The target was a putative lactose/cellobiose-specific PTS system IIB subunit from Selenomonadaceae.

Target sequence: MIRRIVLICSAGVSTNMLVRRMEHEAARLGYPCSVTFYPIQEVKEASQFADVMLLAPQSAFELAELQVKYPNVKSAVIPKDLYAGIDAVKILDLAQKIVGDY

Starting nanobody (VHH) sequence: EVQLVESGGGLVQPGGSLRLSCAASGFTDDDYVMYWVRQAPGKGLEWVSEINIGHNRAKYPQSVRGRFTISRDNAKNTLYLQMNSLRPEDTAVYYCAKNKLYDGVVVSGPGEFVRGQGTLVTVSS

Computed backbone of the complex, before any changes:
Amino acid sequence: MIRRIVLICSAGVSTNMLVRRMEHEAARLGYPCSVTFYPIQEVKEASQFADVMLLAPQSAFELAELQVKYPNVKSAVIPKDLYAGIDAVKILDLAQKIVGDY
Amino acid sequence: EVQLVESGGGLVQPGGSLRLSCAASGFTDDDYVMYWVRQAPGKGLEWVSEINIGHNRAKYPQSVRGRFTISRDNAKNTLYLQMNSLRPEDTAVYYCAKNKLYDGVVVSGPGEFVRGQGTLVTVSS
């Protein structure tokens, strides 16, 4: 099953680098997934597409807000240190754990 | 099965105090977050307090900081919200909620979020 991992973040160099590194790590692991980003303005569309939504820490979403507005998709805010370091290995691992793919 | 039951709501005057309770049962997770959210008439949900059970650390948005205190009695498996200096804008249905943690990260969504039926708080003269 191909997992649809969605990042909610602004476009930019850091976002493109994170997507590329996550795709590289998934390929290294043989993990069938797609990694796509959506801007915050398109989070509703993203929520309907994603198996898991990972939100940039600057997105300003709180857990309770995500639970109310997008109750049908698993979502989490990426820890600040992982996002700032573009730690694709740990961010992909988080996504896998959330969807139950160990 | 996880069950959360809120109580303690009612009518209170501006400047008054009220203590909400949430009886929790039916879960075995070691790490989780409990919190209170509220929904004012005609508005969306607003987060009003959060406590991480593993760290016993509480957080509040600015709208309630200094007035609301979240706490837990582990022996009774009960979550509390002490609300002081209440204002008419605090009028809402208050819900107790729970999420578990994945490596210290809170996850929302299907099977991750549980809340109770809510308890009404009305702040009015």
């Amino acid at each position: 099953m191909i997992r649809r991992i969605v990042l909610i973040c602004s476009a930019g160099v850091s976002t493109n680098m994170l997507v590329r590194r996550m795709e590289h790590e998934a390929a290294r692991l043989g993990y069938p997934c797609s990694v796509t980003f959506y801007p915050i303005q398109e989070v509703k569309e993203a929520s309907q597409f994603a198996d898991v939504m990972l939100l940039a820490p600057q997105s300003a979403f709180e857990l309770a807000e995500l639970q109310v507005k997008y109750p049908n998709v698993k979502s989490a805010v990426i820890p600040k240190d992982l996002y700032a370091g573009i730690d694709a290995v740990k961010i992909l691992d988080l996504a896998q754990k959330i969807v139950g793919d160990y | 099965e996880v069950q959360l039951v809120e109580s303690g709501g009612g009518l209170v005057q501006p400047g008054g105090s009220l203590r909400l309770s949430c009886a929790a049962s039916g879960f075995t997770d070691d790490d989780y977050v409990m919190y209170w959210v509220r929904q004012a008439p005609g508005k969306g949900l607003e987060w009003v307090s959060e406590i991480n059970i593993g760290h016993n650390r509480a957080k509040y948005p600015q709208s309630v900081r200094g007035r609301f205190t979240i706490s837990r009695d582990n022996a009774k498996n009960t979550l509390y919200l002490q609300m002081n200096s209440l204002r008419p804008e605090d009028t809402a249905v208050y819900y107790c909620a729970k999420n578990k943690l994945y490596d210290g990260v809170v996850v929302s969504g299907p099977g991750e979020f549980v809340r109770g039926q809510g308890t009404l708080v009305t702040v009015s003269s």

All structures and changes in binding described here were predicted by a computational model, and none was measured.

## Mutant 1: V106L

The substitution V106L, in the nanobody's CDR3, ranked worse than the starting design. Leucine kept the position hydrophobic while enlarging the side chain by one carbon. The model could not place either nanobody on the target with confidence, so no contact could account for the difference. The starting design remained the current lead.

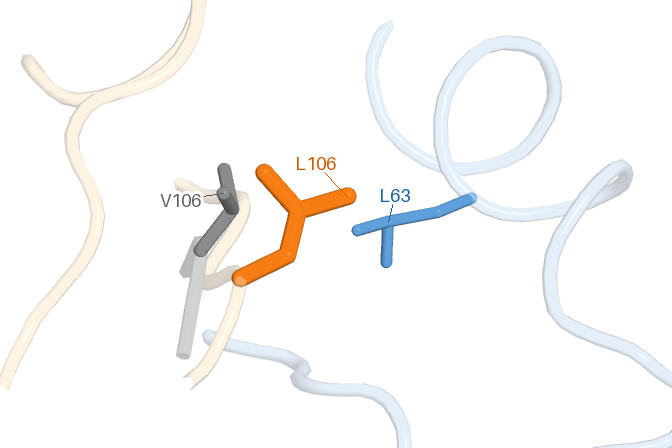
V106L near target L63, with the old side chain in gray, the new one in orange and the target residue in blue. Throughout, dashed lines are the polar contacts of just the one model drawn; the text follows the consensus of the predictions, so the two can differ.

## Mutant 2: Y35W

In CDR1, Y35W was predicted to strengthen binding. Whereas the starting design had no reliable placement, the mutant settled with W35 against L63, A64 and Q67 on a target helix. The broad indole ring may have helped to anchor the nanobody by covering the nonpolar leucine and alanine together with the aliphatic part of the glutamine. Y35W was carried forward as the current lead.

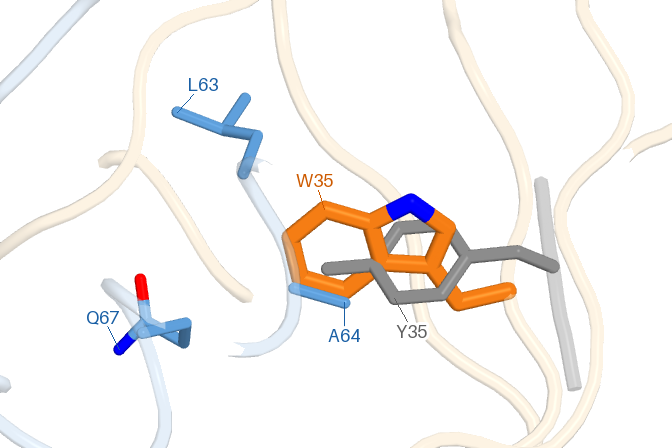
Y35W beside target residues L63, A64 and Q67.

## Mutant 3: N99H

The CDR3 mutant N99H was predicted to bind worse than the current lead and was not kept. Asparagine and histidine each only grazed target Q67, so the contacts did not explain the decline. The bulkier imidazole ring may simply have been harder to accommodate at the base of the loop.

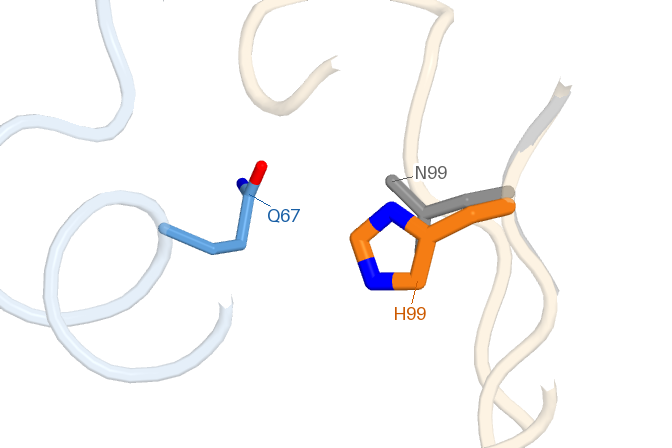
N99H with target Q67.

## Mutant 4: R57G

R57G, in CDR2, left the ranking essentially unchanged. Neither arginine nor glycine made a persistent contact with the target, which probably explains why a long, positively charged side chain could be removed at so little cost. The current lead retained R57.

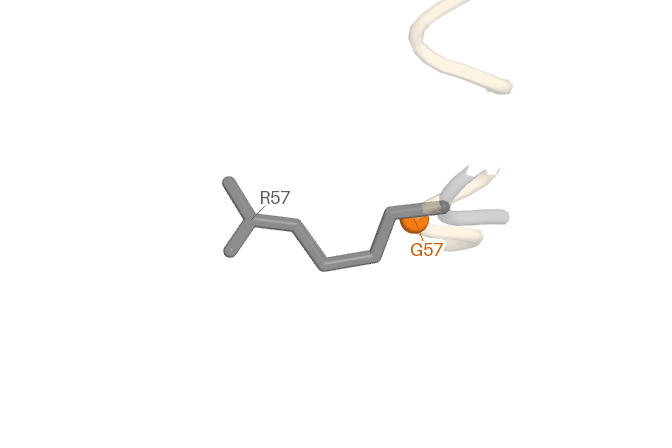
R57G, with no target residue near enough to be drawn.

## Mutant 5: G109A

G109A, in CDR3, was predicted to weaken binding greatly and was discarded. In the current lead, the backbone of G109 formed a hydrogen bond with target Q67, but with alanine the nanobody no longer had a dependable position on the target. Glycine can adopt backbone angles that are unfavorable for other residues, and it allows a very close approach to a partner. Even an added methyl group could have compromised either property.

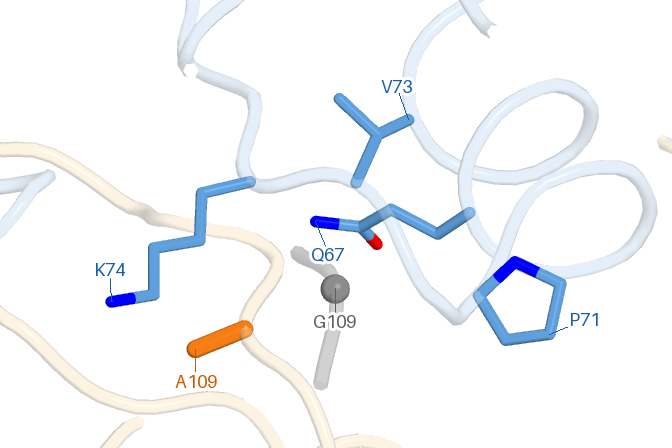
G109A among target residues Q67, P71, V73 and K74.

## Mutant 6: G109W

At the same CDR3 position, G109W ranked far worse than the current lead. The bound arrangement that included the glycine's backbone hydrogen bond to target Q67 again gave way to an uncertain one. Because both a small and a very large side chain were poorly tolerated, the likeliest reading was that the loop needed glycine itself, and G109 was kept.

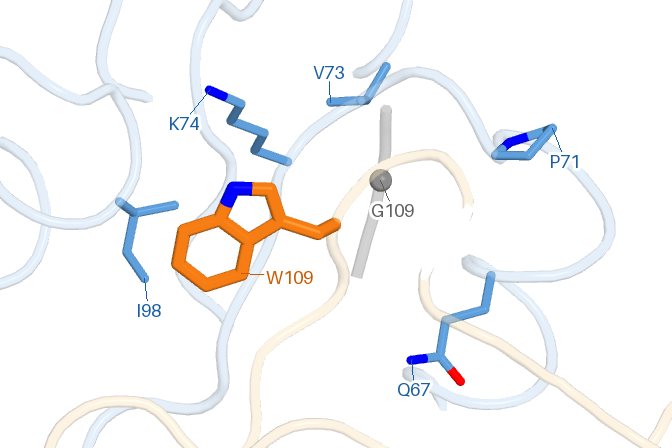
G109W with target residues Q67, P71, V73, K74 and I98.

## Mutant 7: V107Y

With V107Y in CDR3, the nanobody was much less likely to bind, by the model. V107 had rested against target I98, a hydrophobic pairing of two branched aliphatic side chains, whereas the tyrosine mutant could not be placed reliably. A long phenolic side chain was probably too large for a space that suited valine. The current lead was unchanged.

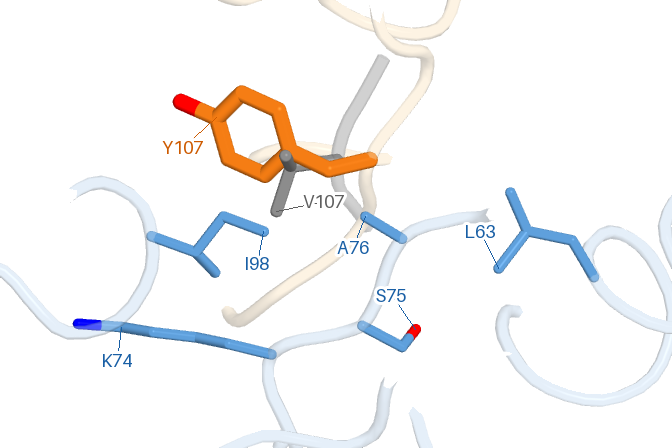
V107Y with target residues L63, K74, S75, A76 and I98.

## Mutant 8: D103W

The CDR3 substitution D103W was predicted to weaken binding and was not adopted. D103 had lain against target K97 and formed a salt bridge with it, although it also sat near the like charge of target D93. Tryptophan kept contact with K97 and reached target L94, but it could not form the salt bridge, and the neighboring binder residue Y102 lost its own contact with K97. These losses apparently outweighed both the added hydrophobic contact and the removal of a possible repulsion.

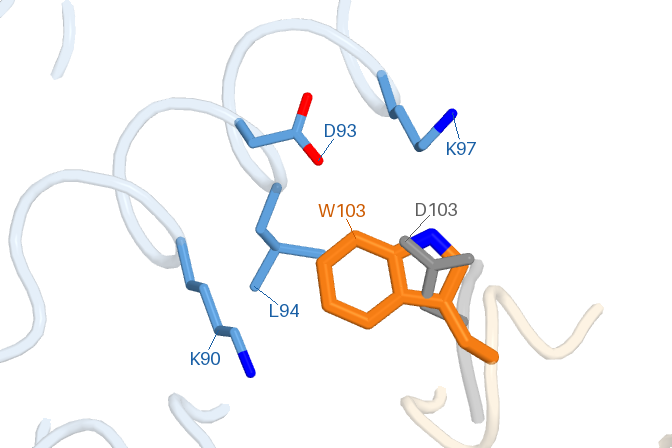
D103W beside target residues K90, D93, L94 and K97.

## Mutant 9: V106F

V106F, in CDR3, ranked worse than the current lead, which therefore kept its valine. Both side chains leaned on target L63, so the aromatic ring gained no new partner, and the contacts gave no direct reason for the result. Taken with V106L, it suggested that extra hydrophobic bulk was a liability at this position.

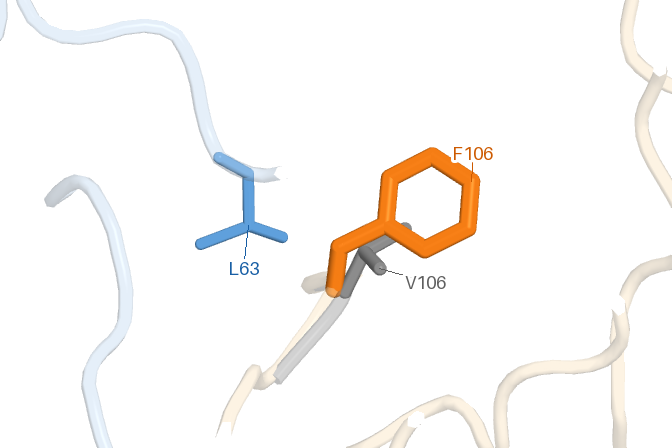
V106F next to target L63.

## Mutant 10: F113Y

The mutant F113Y, near the end of CDR3, was predicted to bind about as well as the current lead. Tyrosine lay against target Q67 just as phenylalanine had, and its hydroxyl group added no hydrogen bond to the target. The substitution was not carried forward.

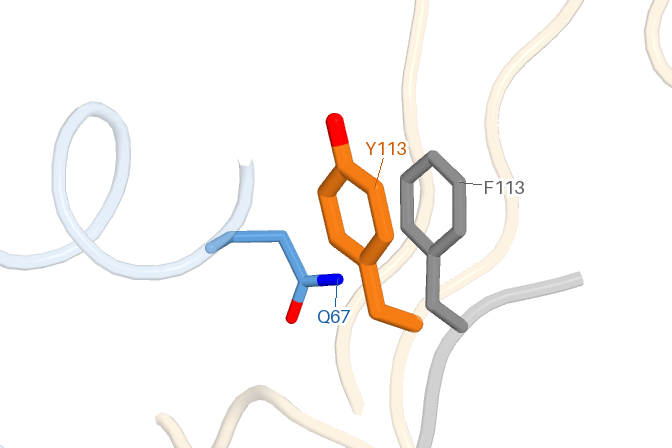
F113Y next to target Q67.

## Mutant 11: Y102H+V107Y+E112S

Together, the CDR3 substitutions Y102H+V107Y+E112S were predicted to weaken binding severely, and none was kept. In the current lead, Y102 contacted target K97 and I98, V107 also touched I98, and E112 lay along target K74 in a salt bridge. The mutant yielded no trustworthy complex.

Histidine offered a smaller ring for packing, and serine removed the charge that complemented the lysine, so both could have contributed. However, V107Y alone had already caused a large decline, and the effects of the other two substitutions could not be separated from it.

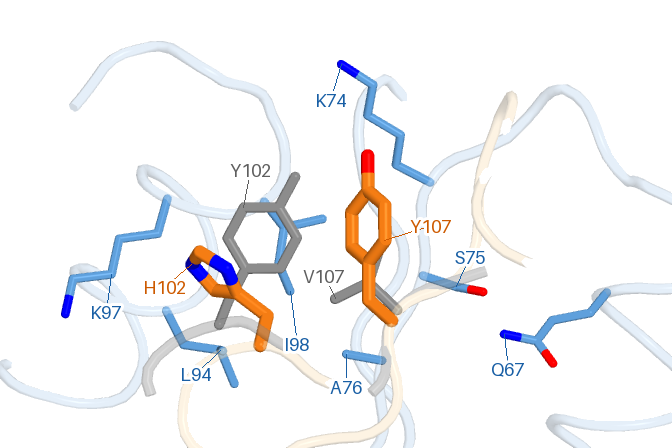
V107Y and Y102H with target residues including K74, L94, K97 and I98.

## Mutant 12: F113I

By the model, F113I in CDR3 made the nanobody neither appreciably more nor less likely to bind. Isoleucine preserved the contact that phenylalanine made with target Q67. This indicated that an aromatic ring was dispensable and that a sizeable aliphatic side chain could serve equally well. The current lead stayed as it was.

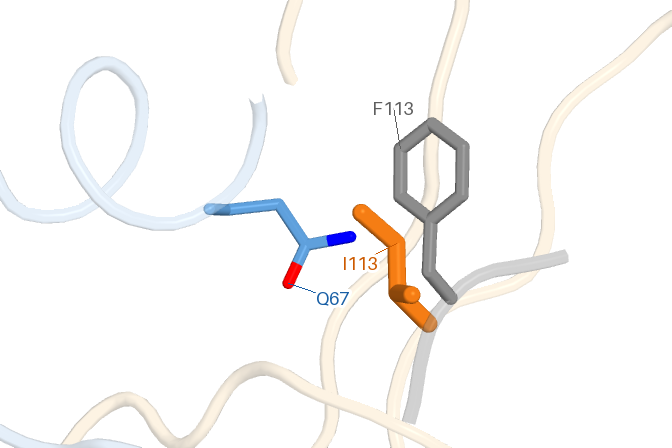
F113I with target Q67.

## Mutant 13: V105Y

The CDR3 mutant V105Y was predicted to bind far worse and was set aside. V105 had nestled against target P79 and L94, a nonpolar patch formed by a loop and a helix. With tyrosine there, the model found no convincing way to seat the nanobody. As at binder position 107, a compact hydrophobic side chain seemed to fit where a larger ring with a polar tip did not.

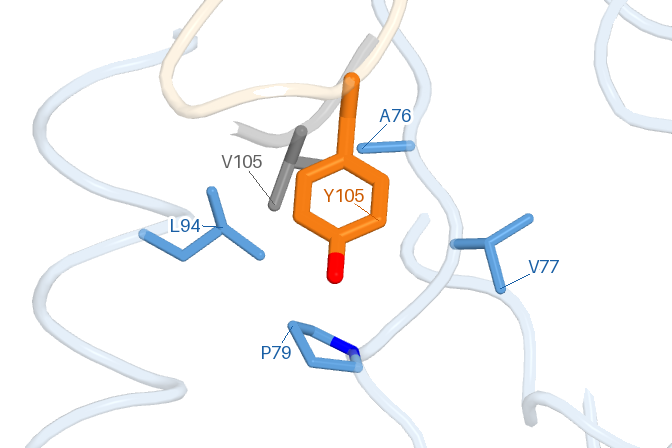
V105Y among target residues A76, V77, P79 and L94.

## Mutant 14: V106A+S108A+F113M

The CDR3 combination V106A+S108A+F113M ranked far better and became the current lead, with Y35W still present. A106 maintained the valine's contact with target L63, and M113 maintained the phenylalanine's contact with target Q67. At position 108, serine had touched target L63 and Q67, whereas alanine touched L66 and Q67. Both formed a main-chain hydrogen bond with the backbone of S75, in a target strand.

The interface also changed outside CDR3. Binder V33 gained a contact with target L63 and binder W35 with target V68, while binder E50 came near the like charge of target E62. Smaller side chains at 106 and 108 may have let the nanobody sit more snugly against the helix, with the methyl group of A108 suiting the nonpolar L66. None of the three substitutions was tested alone, so the gain could be assigned only to the set.

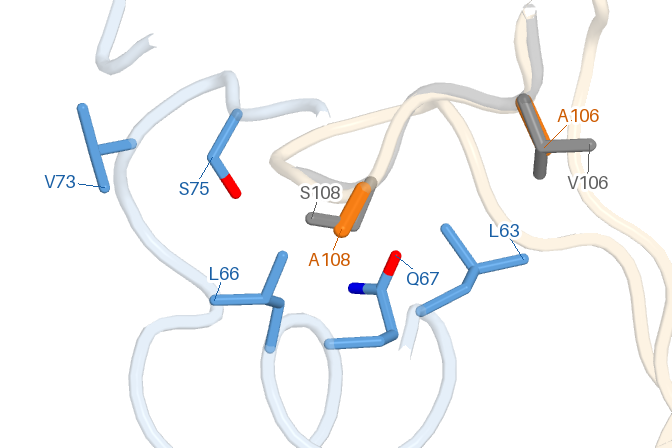
S108A and V106A with target residues L63, L66, Q67, V73 and S75.

## Mutant 15: N99H

Introduced into the CDR3 of the new current lead, N99H was predicted to weaken binding sharply and was rejected. In this background, N99 touched target L63 and formed a hydrogen bond with target Q67. Histidine contacted both residues but lacked that bond. In addition, binder W35 lost its contact with target V68, and binder E50 lost a hydrogen bond to the backbone of target A64.

The penalty exceeded that in mutant 3, plausibly because the asparagine was now more closely engaged, so that a larger ring disturbed both its own interaction and those nearby.

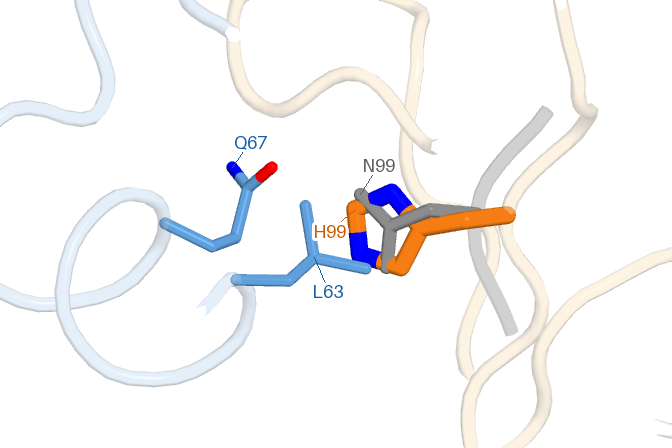
N99H beside target residues L63 and Q67.

## Mutant 16: V107T+A108R+P110L

V107T+A108R+P110L, all in CDR3, left the nanobody far less likely to bind, by the model. In the current lead, V107 contacted target I98, A108 sat against target L66 and Q67 while bonding to the backbone of S75, and P110 covered target N72, V73 and K74. The mutant's placement was too uncertain for contacts to be assigned.

Threonine brought a hydroxyl group to a hydrophobic contact, arginine put a long, charged side chain where the two backbones met, and leucine removed the proline's constraint on the loop. Any of these could have been responsible, and none was carried forward.

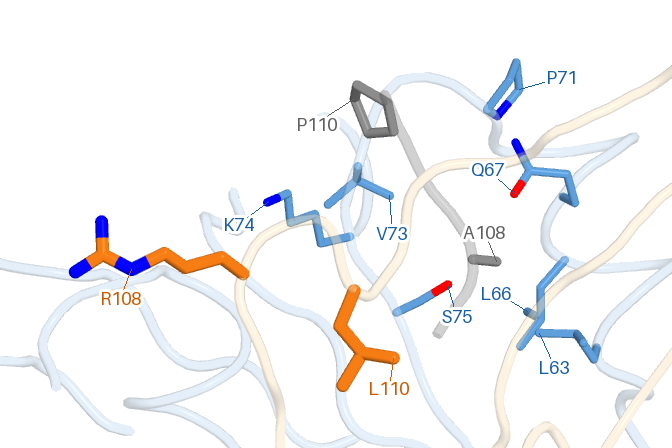
A108R and P110L, with the mutant superimposed on the current lead's pose, near target residues including L66, Q67, V73, K74 and S75.

## Mutant 17: Y102W+D103Q+M113S

The CDR3 mutant Y102W+D103Q+M113S ranked far worse, leaving the current lead in place. Before substitution, Y102 lay against target K97 and I98, D103 formed its salt bridge with K97, and M113 touched target Q67. Afterwards, the model could not settle on a bound arrangement. Glutamine removed the negative charge, as tryptophan had in mutant 8, but a larger ring at 102 or reduced packing by serine at 113 could also have contributed.

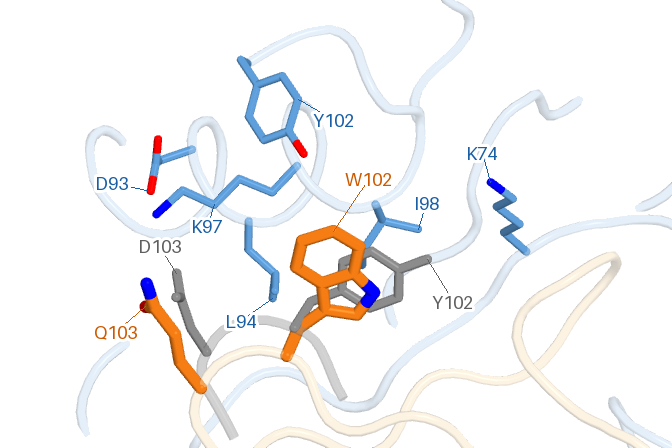
Binder substitutions Y102W and D103Q with target residues including D93, L94, K97 and I98.

## Mutant 18: N99D

With N99D in CDR3, the nanobody was predicted to bind much worse, and asparagine was retained. N99 had contacted target L63 and hydrogen-bonded to target Q67, whereas the aspartate mutant had no well-defined position on the target. Aspartate is nearly the same size as asparagine, but it is charged and its side chain ordinarily cannot donate a hydrogen bond. Together with the histidine mutants, this suggested that the site required both the small size and the neutral amide of asparagine.

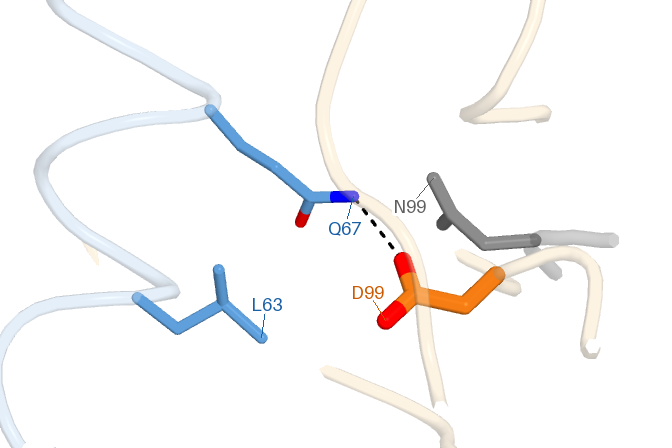
N99D with target residues L63 and Q67.

## Mutant 19: W35Y

W35Y, which restored the original CDR1 tyrosine, was predicted to strengthen binding greatly and was kept. In the current lead, W35 had contacted target A64, Q67 and V68, whereas Y35 contacted L63, A64 and Q67. Elsewhere, binder E50 gained packing against target A64, and binder P110 lost its contact with target K74.

The preference seen in mutant 2 was thus reversed, and tyrosine now touched the same target residues that tryptophan had originally covered. One interpretation was that the larger ring helped with the original CDR3, while the smaller ring allowed a closer fit once that loop had changed. The value of a substitution evidently depended on the sequence around it.

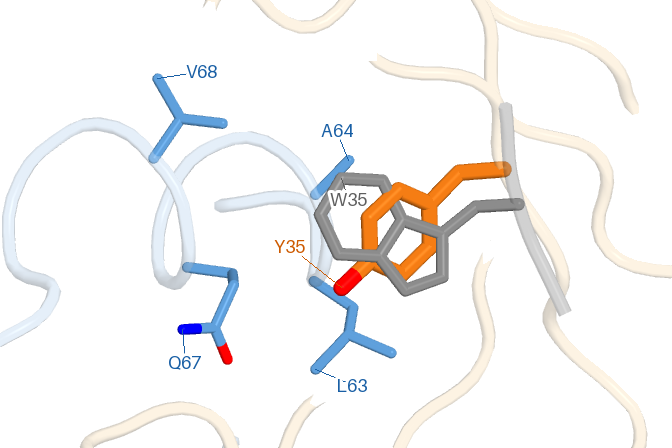
W35Y beside target residues L63, A64, Q67 and V68.

## The final design and the target's preferences

Mutant 19 was the best design overall. It ranked far better than the starting nanobody, from which it differed only by V106A+S108A+F113M, and its interface was predicted with confidence.

Final sequence: EVQLVESGGGLVQPGGSLRLSCAASGFTDDDYVMYWVRQAPGKGLEWVSEINIGHNRAKYPQSVRGRFTISRDNAKNTLYLQMNSLRPEDTAVYYCAKNKLYDGVAVAGPGEMVRGQGTLVTVSS

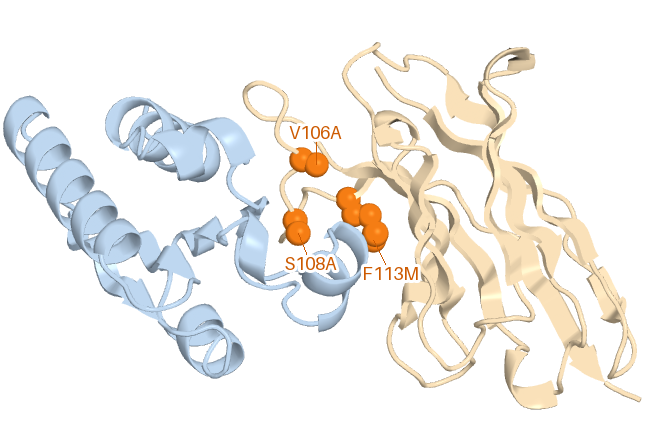
The whole final complex, with the target in pale blue, the binder in pale orange and the side chains that differ from the start as orange spheres.

The predictions favored a binder that fitted closely around the target helix bearing L63, A64 and Q67. Binder V33, Y35, A106, A108 and M113 supplied packing there, and N99 provided a neutral amide for hydrogen bonding to Q67. Alanines at 106 and 108 were favored as part of a set with M113, and in their company tyrosine was preferred to tryptophan at 35. Position 113 accepted several sizeable aromatic or aliphatic side chains. Binder W47, E50 and K59 also contacted this region but were never varied.

Along the target's loop and strand from N72 to S75, the favored design used a backbone hydrogen bond from A108, packing from P110 and a salt bridge from E112 to target K74, with glycine at 109 bonding to the nearby target Q67. At the surface formed by target P79, L94, K97 and I98, it presented compact hydrophobic valines at 105 and 107, a tyrosine at 102 and an acidic side chain at 103 to pair with K97.

The predictions argued against adding a side chain at binder position 109, placing tyrosine at 105 or 107, enlarging the residue at 106, exchanging N99 for a ring or an acid, or trading the D103 salt bridge for hydrophobic bulk. On the whole, they favored small, closely fitting side chains through the middle of CDR3, flanked by charges that complemented the target's lysines.